# A Tryptophan Among Acids: Designing Against a DUF4259 Protein

Let's begin with a tryptophan. It sits in a loop near the start of the target chain, broad, flat and aromatic, with acidic residues around it. The target is a DUF4259 domain-containing protein from Planctomycetes bacterium Pan216, and the binder is an 85-residue minibinder made of three helices.

Nobody has made or tested any of these proteins: the structures and the binding effects alike are computed predictions.

Target sequence: MGTWGVENFENDDALDWVLDLEKAKDESVLVEAFDQFEKGDEEDPAGAGDCALAAAEVVAALKGNPPEDCPEEVSTWIKGRPAPPTAIVEQARRVTQQILEKSETRDLWAESEYFDAWQKTIGDLLQRLE

Starting binder sequence: PETEEELKRRLEDLRDRLIAEMRAEMEALKGRGASEKELKKAFKRLLEKYRPEFQSIAAKFKGGRKFLMKIMRQIRRAFRDVLDQ

A model of the two together, with the target as the first chain:
Amino acid sequence: MGTWGVENFENDDALDWVLDLEKAKDESVLVEAFDQFEKGDEEDPAGAGDCALAAAEVVAALKGNPPEDCPEEVSTWIKGRPAPPTAIVEQARRVTQQILEKSETRDLWAESEYFDAWQKTIGDLLQRLE
Amino acid sequence: PETEEELKRRLEDLRDRLIAEMRAEMEALKGRGASEKELKKAFKRLLEKYRPEFQSIAAKFKGGRKFLMKIMRQIRRAFRDVLDQ
């Protein structure tokens, strides 16, 4: 997994997914990322988790709660768009909580010295999704 | 010690070097009939080759990681353009 830091846009999977976001016309790209993680038969479950966390960050940003260093591409995409439907917020929270509690993404971070920082990053995202 | 502007230029120069190497390698692979999966694998290997130097430079100034993330997005866009050809 190509990672540059513990924040949810600081990995290669998220970087690639943001290019998909830029082309997307509506929020279906977010639901697709959540669905891909939840269905559990992905060949790259850690990558699916990385994309789902990036999508959850976009949901938080649409609610008015972006991360501190929000990518310009994300800020541009959310501009002028309505608040996310409740169902999408609920899905983002559920997926984010599952990633934090039990996921291949969690297992990889748990083997590193950055696990506590990563858990703090995910906890912050959960709060911004409320 | 290097200034923030000199460090940013180093990251930009490194980005340009990676993109040039990536384009050359992808052109050669496409000429061999490589699949999209093979192109993606080669790109990931190239990113790993450059990762230590990118991280070393970005660590030298405040805001370096944020600037590096912008650079990484530009590299990713260049690769996506190769895949779309």

The tryptophan is the target's Trp4. In the starting model, the binder's Phe54 and Gln55 on helix 2, and Leu68, Met69 and Met72 on helix 3, rested against it. Around this center, binder arginines met target acids: Arg51 paired with Asp12, Arg65 with Glu10, Arg76 with Asp16, and Arg80 with Asp20. One oddity was the binder's Glu48, which sat near Asp12, acid facing acid.

Each candidate carried one mutation on the parent sequence, the best design so far. A candidate predicted to bind better became the new parent; otherwise the parent stayed. Try guessing each result from the heading.

## Arginine 65 to asparagine

I'd call arginine 65 to asparagine a clear loser for binding the target, as predicted, and the parent sequence stayed as it was. Arg65, on helix 3, had lain along the target's Glu10 and formed a salt bridge with it. Asn65 turned to Trp4 instead, touching it and hydrogen-bonding to its backbone. Meanwhile the binder's Arg51, Phe54 and Gln55 lost their contact with Trp4. Asparagine is shorter and uncharged, so the lost charge pairing probably cost more than the new hydrogen bonds returned.

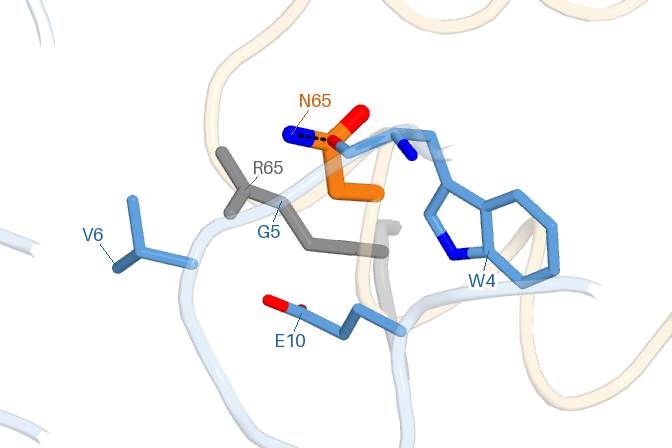
Arginine 65 to asparagine, with the old side chain in gray, the new one in orange, and target residues including Trp4 and Glu10 in blue. Here and below, any dashes link polar atoms that lie close in one sampled model; the description keeps to bonds found in a majority of the models.

## Methionine 72 to isoleucine

Here's the takeaway for methionine 72 to isoleucine: predicted binding improved, and the candidate became the new parent sequence. Residue 72 is on helix 3, where both side chains touched the target's Trp4 and Leu15. Nearby, Arg65 gained a hydrogen bond to the backbone of Trp4 but lost its salt bridge with Glu10, and Lys66 came to rest against Asp69. The contacts at position 72 itself don't separate the two. Perhaps the shorter, branched side chain simply filled the space better.

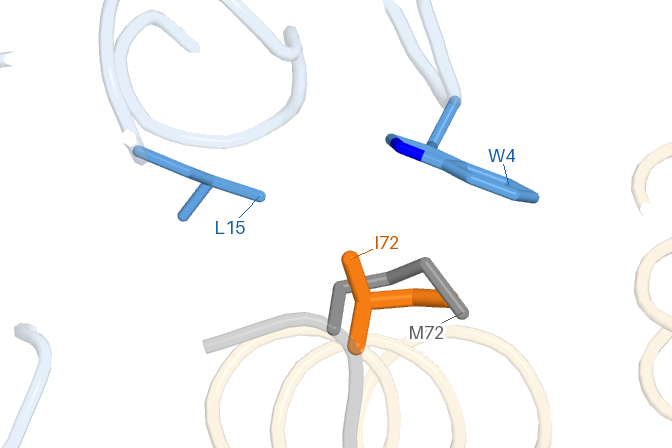
Methionine 72 to isoleucine, shown beside the target's Trp4 and Leu15.

## Arginine 51 to methionine

Introduced into this binder, arginine 51 to methionine was predicted to be a severe setback for binding, so the mutation was dropped. On helix 2 of the parent, Arg51 did several jobs: it touched the target's Gly2 and Trp4, hydrogen-bonded to the backbone of Thr3, and paired with Asp12. With Met51, the model no longer settled on a trustworthy placement, so there are no new contacts to interpret. Methionine has similar reach but no charge, and the likely loss is the partner for Asp12.

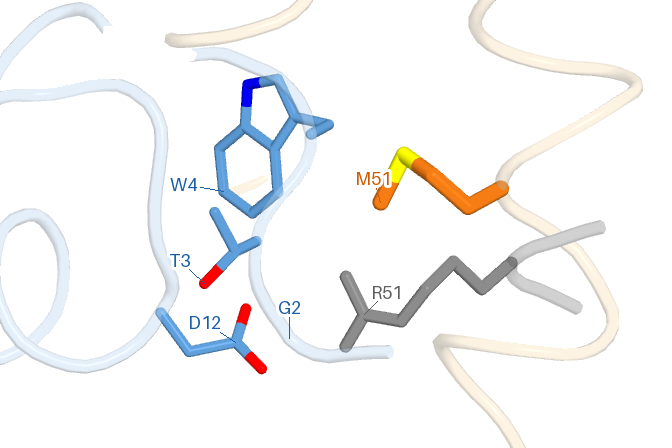
Arginine 51 to methionine, with the target's Gly2, Thr3, Trp4 and Asp12 drawn.

## Isoleucine 72 to tryptophan

The isoleucine 72 to tryptophan change was predicted to hurt binding badly, and isoleucine stayed in the parent sequence. Ile72 had rested against the target's Trp4 and Leu15. It's tempting to put one tryptophan against another, but here the model gave no reliable docked arrangement. My inference is size: tryptophan is far bulkier than isoleucine, and this spot between the binder's helix and the target may not have had room for it.

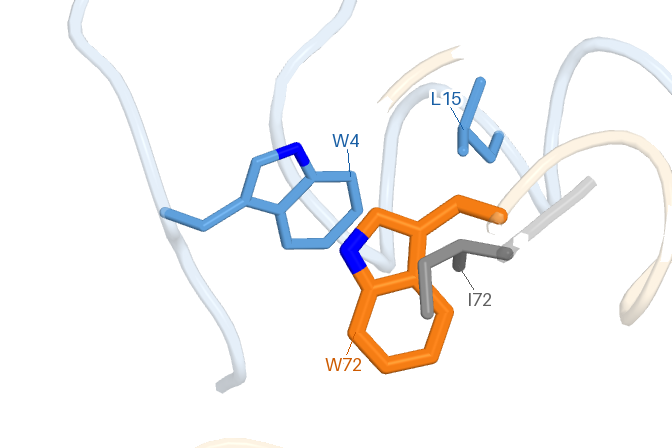
Isoleucine 72 to tryptophan, next to the target's Trp4 and Leu15.

## Glutamate 48 to tryptophan

Predicted binding of the target by this binder after glutamate 48 to tryptophan deteriorated, and the parent sequence was kept. Glu48, on helix 2, was the acid sitting near the target's Asp12. Its replacement removed that clash of charges, yet Trp48 made only glancing contact with Met1. Around it, Arg51 lost touch with Gly2, Phe54 with Trp4, and Lys66 its salt bridge with Asp69, though Arg65 regained its pairing with Glu10. The bulky newcomer probably disturbed its neighbors more than it contributed.

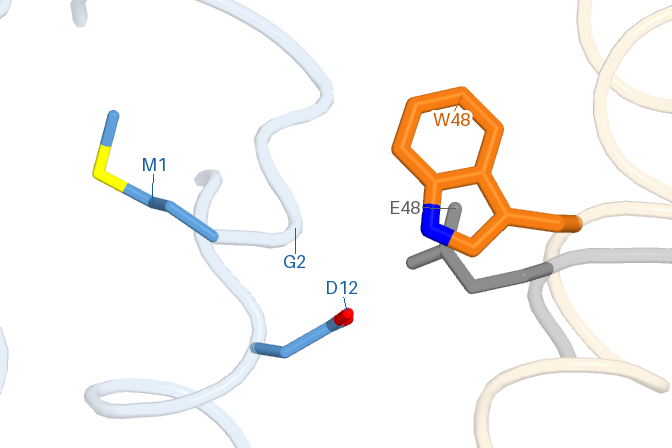
Glutamate 48 to tryptophan, with the target's Met1, Gly2 and Asp12 nearby.

## Arginine 80 to tyrosine

I'd call arginine 80 to tyrosine a loser for binding the target, by prediction, and arginine remained. Residue 80 lies toward the end of helix 3. In this parent model, Arg80 rested on the target's Leu19 and sat near Lys23, like charge beside like. Tyr80 kept Leu19 and added a hydrogen bond to Asp16, while the binder's Asp84 lost its salt bridge with Lys23. On paper that looks like a fair trade. A possible reason for the result is that tyrosine brings no positive charge to a strongly acidic stretch.

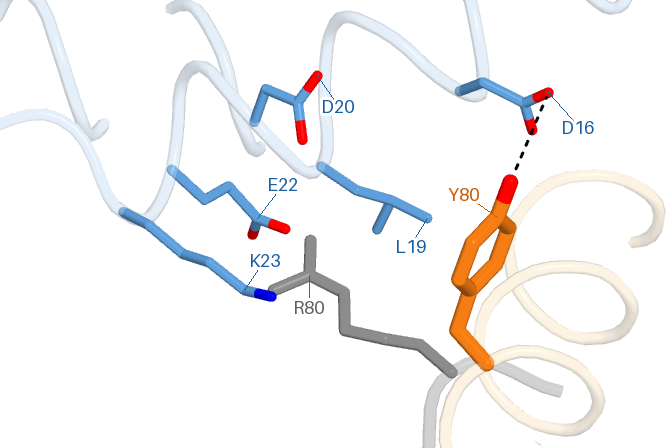
Arginine 80 to tyrosine, with target residues including Asp16, Leu19, Asp20 and Lys23.

## Leucine 47 to phenylalanine

Here's the takeaway for leucine 47 to phenylalanine: predicted binding deteriorated, and the parent sequence kept its leucine. Leu47, on helix 2, only grazed the target's Trp4 and Asp12. Phe47 made fuller contact with Trp4, and Arg65 recovered its salt bridge with Glu10. Against that, Arg51 lost its hydrogen bond to the backbone of Thr3, and Asp84 lost its pairing with Lys23. More aromatic contact didn't mean a better candidate; the larger ring may have come at its neighbors' expense.

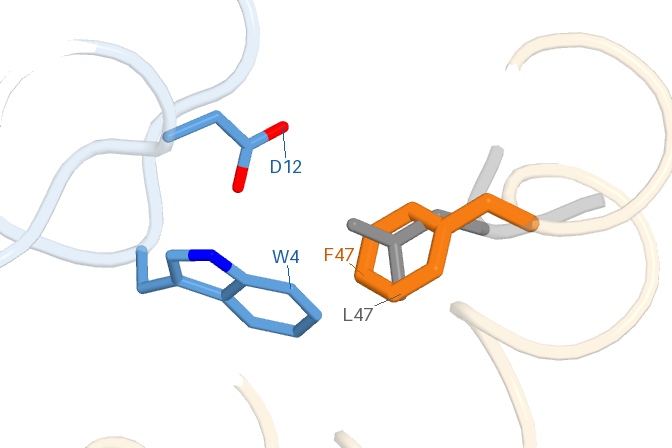
Leucine 47 to phenylalanine, beside the target's Trp4 and Asp12.

## Glutamate 25 to leucine

Introduced into this binder, glutamate 25 to leucine was predicted to be an improvement for binding, and it joined isoleucine 72 in the parent sequence. This one should make you cautious. Residue 25 is on helix 1, and neither side chain had a steady contact with the target. The one recorded difference was elsewhere, where Arg65 formed its salt bridge with Glu10 again. The contacts don't tell us how a change at position 25 would bring that about.

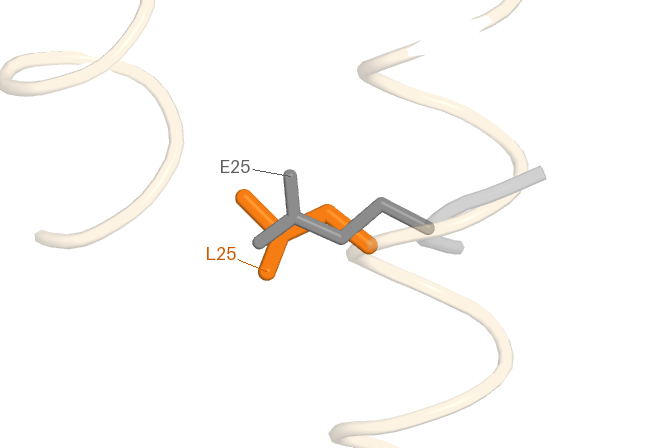
Glutamate 25 to leucine, where no target residue is close enough to be drawn.

## Methionine 69 to phenylalanine

The methionine 69 to phenylalanine change was predicted to hurt binding a great deal, so methionine stayed. Met69, on helix 3, had touched three target residues: Trp4, Glu10 and Leu15. Phe69 held on to Trp4 and Glu10 but lost Leu15. Arg65 also lost its packing against Glu10, and Lys66 its salt bridge with Asp69, while Arg73 gained contact with Glu73. Methionine is flexible and phenylalanine's ring is stiff, which may be why the ring couldn't serve all three neighbors.

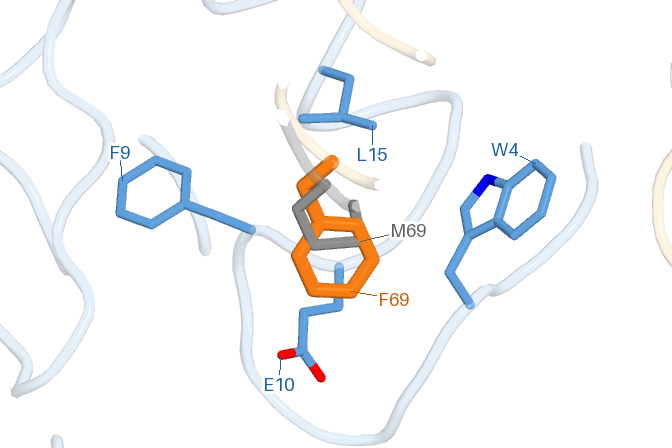
Methionine 69 to phenylalanine, with the target's Trp4, Phe9, Glu10 and Leu15.

## Arginine 65 to glutamate

Predicted binding of the target by this binder after arginine 65 to glutamate deteriorated sharply, and the parent sequence was unchanged. By now Arg65 was hydrogen-bonding to the backbone of Trp4 as well as pairing with Glu10. Glu65 had neither interaction and left an acid facing an acid. This is the easiest result to rationalize: reversing the charge most likely turned attraction into repulsion.

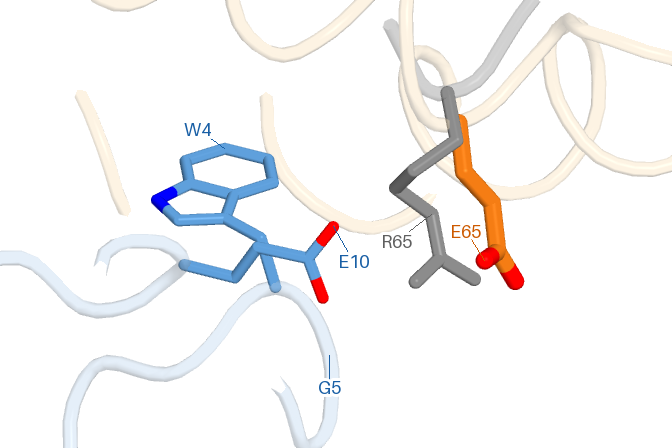
Arginine 65 to glutamate, near the target's Trp4, Gly5 and Glu10.

## Arginine 80 to tyrosine, with leucine 25 in place

I'd call arginine 80 to tyrosine a loser for binding the target on this background too, again by prediction, and arginine was retained. In this parent, Arg80 formed salt bridges with the target's Asp16 and Asp20, hydrogen-bonded to the backbone of Asp16, and rested on Leu19. Tyr80 kept Leu19 and a hydrogen bond to Asp16, but no salt bridge. Two others went as well, Arg65 with Glu10 and Asp84 with Lys23. The missing positive charge is the likeliest reason.

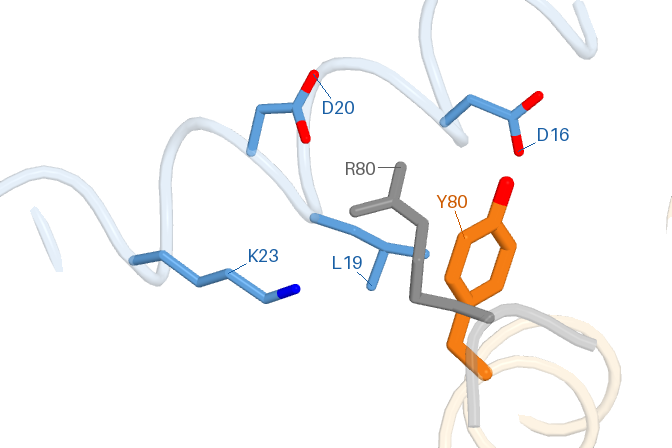
Arginine 80 to tyrosine in the leucine 25 background, with the target's Asp16, Leu19, Asp20 and Lys23.

## Leucine 47 to histidine

Here's the takeaway for leucine 47 to histidine: predicted binding improved, and histidine 47 entered the parent sequence. Both side chains rested against the target's Trp4, and no other contact was recorded as changing, so the contacts alone don't explain the gain. One modest inference is that histidine offers a flat ring that is smaller than phenylalanine's and also polar, which may suit a place between an aromatic residue and the nearby Asp12.

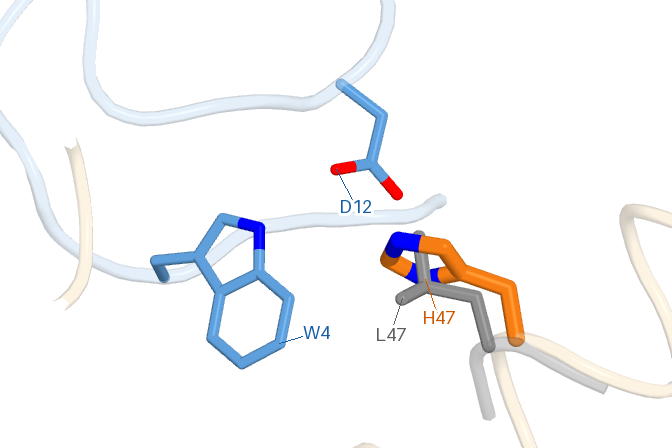
Leucine 47 to histidine, beside the target's Trp4 and Asp12.

## Arginine 76 to histidine

Introduced into this binder, arginine 76 to histidine was predicted to be a setback for binding, and the parent sequence held. Arg76, on helix 3, bridged two target acids, Asp12 and Asp16. His76 kept a hydrogen bond to Asp12 and touched Leu15, and Arg80 took up a salt bridge with Asp16. Even so, Arg65 lost contact with Trp4, and Arg77 with Leu19. Histidine is shorter and mostly uncharged at neutral pH, so it probably made a weaker partner for the two acids.

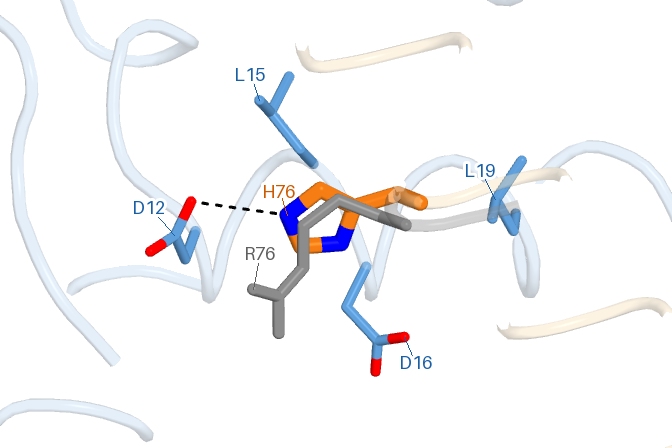
Arginine 76 to histidine, with the target's Asp12, Leu15, Asp16 and Leu19.

## Isoleucine 72 to methionine

The isoleucine 72 to methionine change, which restored the starting residue, was predicted to hurt binding severely, so isoleucine stayed. Both side chains again touched the target's Trp4 and Leu15. Elsewhere, Arg65 lost its hydrogen bond to the backbone of Trp4 and Met69 lost Leu15, while Arg73 gained contact with Glu73. As before, the shorter, branched side chain seems to have fitted better, although its own contacts look the same.

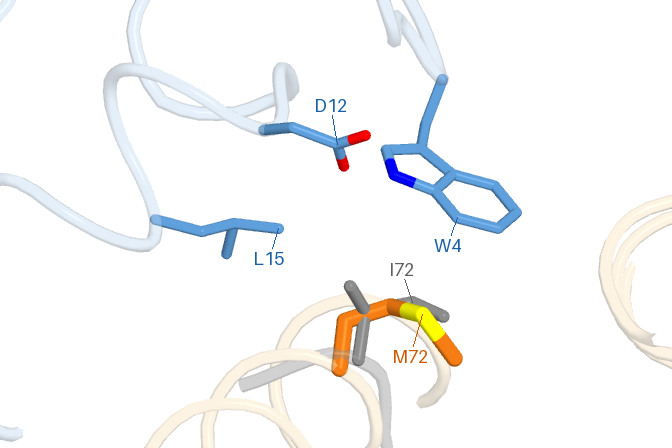
Isoleucine 72 to methionine, with the target's Trp4, Asp12 and Leu15.

## Glutamine 55 to leucine

Predicted binding of the target by this binder after glutamine 55 to leucine remained comparable, and the parent sequence carried on with glutamine. Residue 55 is on helix 2, and both side chains rested against the target's Trp4. Glutamine and leucine are similar in size, and no polar contact to the target was at stake, which would fit a swap that changes little.

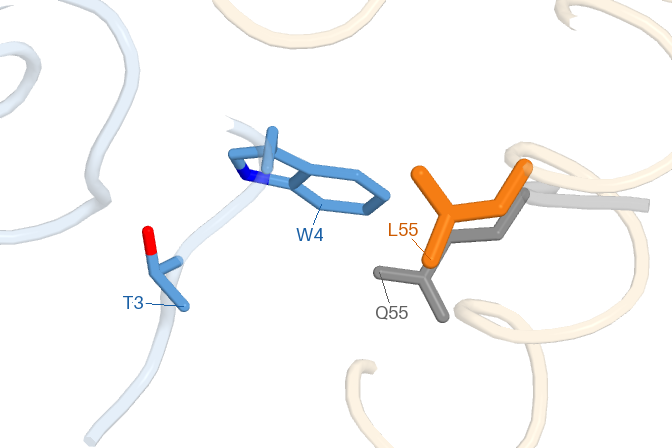
Glutamine 55 to leucine, beside the target's Thr3 and Trp4.

## Arginine 23 to isoleucine

I'd call arginine 23 to isoleucine neutral for binding the target, as predicted, and arginine was kept. Residue 23 is on helix 1, and neither side chain made steady contact with the target. With no acid in reach, this arginine's charge probably had little to do at the interface.

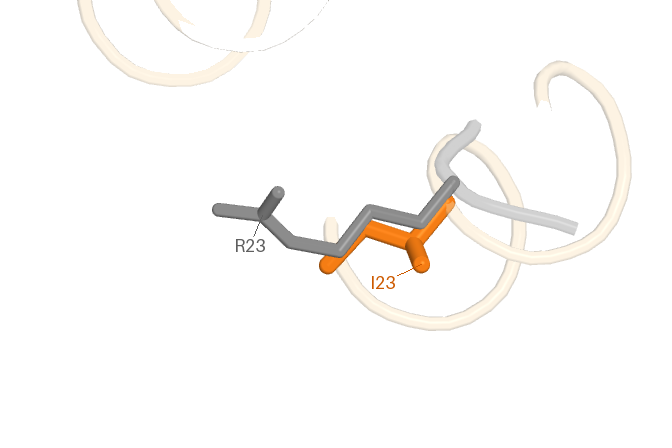
Arginine 23 to isoleucine, where no target residue is close enough to be drawn.

## Methionine 69 to phenylalanine, with histidine 47 in place

Here's the takeaway for methionine 69 to phenylalanine on the newer parent: predicted binding deteriorated heavily, and methionine stayed once more. Met69 was still touching the target's Trp4, Glu10 and Leu15. This time the model with Phe69 offered no docked position worth trusting, so its contacts can't be read. The result is at least consistent with a stiff ring fitting poorly here.

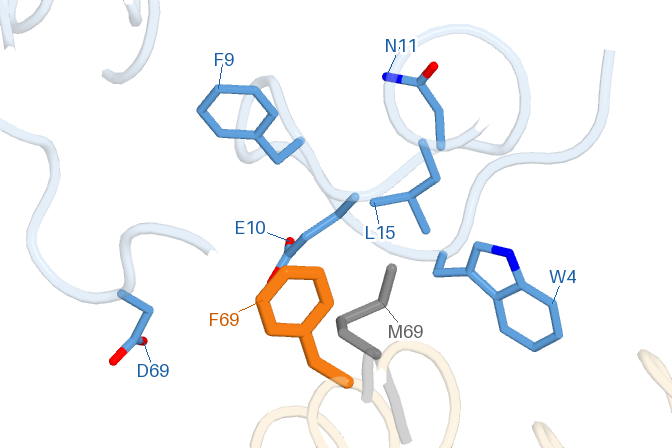
Methionine 69 to phenylalanine in the histidine 47 background, with target residues including Trp4, Glu10 and Leu15.

## Arginine 80 to tyrosine, with histidine 47 in place

Introduced into this binder, arginine 80 to tyrosine was predicted to be a setback for binding, and this time a large one; arginine remained. Arg80 had paired with the target's Asp20, hydrogen-bonded to the backbone of Asp16 and rested on Leu19. Tyr80 kept a hydrogen bond to Asp16 and the Leu19 contact, but not the salt bridge, and Arg65 lost its packing on Trp4. Again, the missing charge is the simplest explanation.

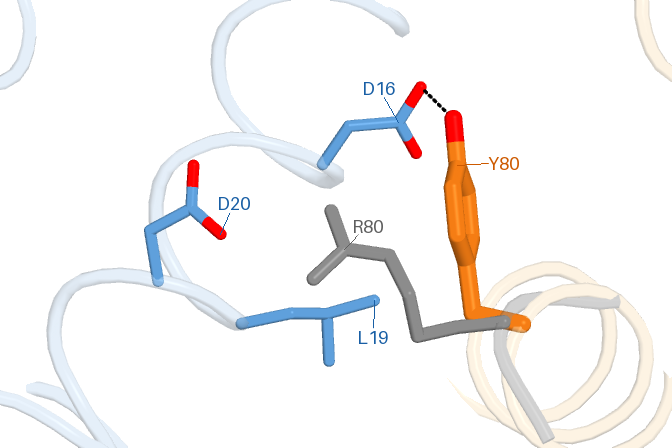
Arginine 80 to tyrosine in the histidine 47 background, with the target's Asp16, Leu19 and Asp20.

## Arginine 76 to glutamine

The arginine 76 to glutamine change was predicted to hurt binding badly, and the parent sequence kept its arginine. Arg76's salt bridges with the target's Asp12 and Asp16 gave way to faint contact with Asp12, Asp16 and Leu19. His47 picked up a hydrogen bond to Asp12, and Arg80 a salt bridge with Asp16, but Arg65 lost Trp4 and Met69 lost Leu15. Glutamine is polar but neutral, and that was probably not enough between two acids.

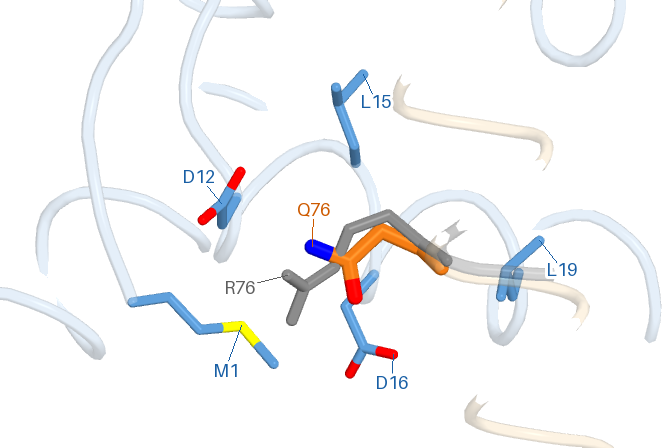
Arginine 76 to glutamine, with target residues including Asp12, Leu15, Asp16 and Leu19.

## The final design

The best design overall was therefore the last parent sequence, carrying leucine 25, histidine 47 and isoleucine 72. It was predicted to bind far better than the starting design.

Final binder sequence: PETEEELKRRLEDLRDRLIAEMRALMEALKGRGASEKELKKAFKRLHEKYRPEFQSIAAKFKGGRKFLMKIIRQIRRAFRDVLDQ

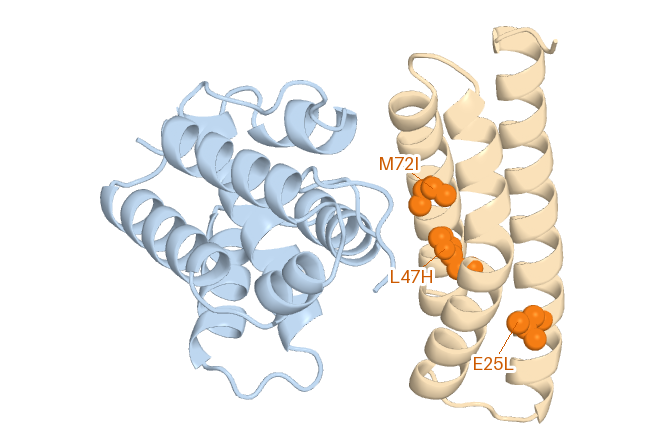
The whole final complex, with the target in pale blue, the binder in pale orange, and the side chains that differ from the start as orange spheres.

## What this target wants from a binder

The predictions favor a snug, mostly nonpolar surface around the target's Trp4, ringed by positive charge. At position 72, they favor compact isoleucine over methionine or tryptophan. At 69, they favor flexible methionine over phenylalanine, on two backgrounds. At 47, histidine did better than leucine, and phenylalanine did worse. Position 55 seems tolerant, since glutamine and leucine came out alike.

Around that center, the target's acids call for arginine. Position 51 faces Asp12, 65 faces Glu10, 76 faces Asp12 and Asp16, and 80 lies by Asp16 and Asp20. Every replacement tried at these four was predicted to be worse, even where new hydrogen bonds appeared. So avoid neutral stand-ins there, and above all an acid at 65.

Avoid, too, assuming that a bigger aromatic residue must be better near a tryptophan: the ones tried at 47, 48, 69 and 72 all lost ground. Relieving the acid-on-acid contact at 48 is still a reasonable idea, but tryptophan wasn't the way to do it.

Some doubt remains. The gain from leucine 25 came far from any target contact and is unexplained. Phe54, Leu68, Arg73 and Arg77 also touch the target in the final model, but they were never varied, so their importance is only presumed.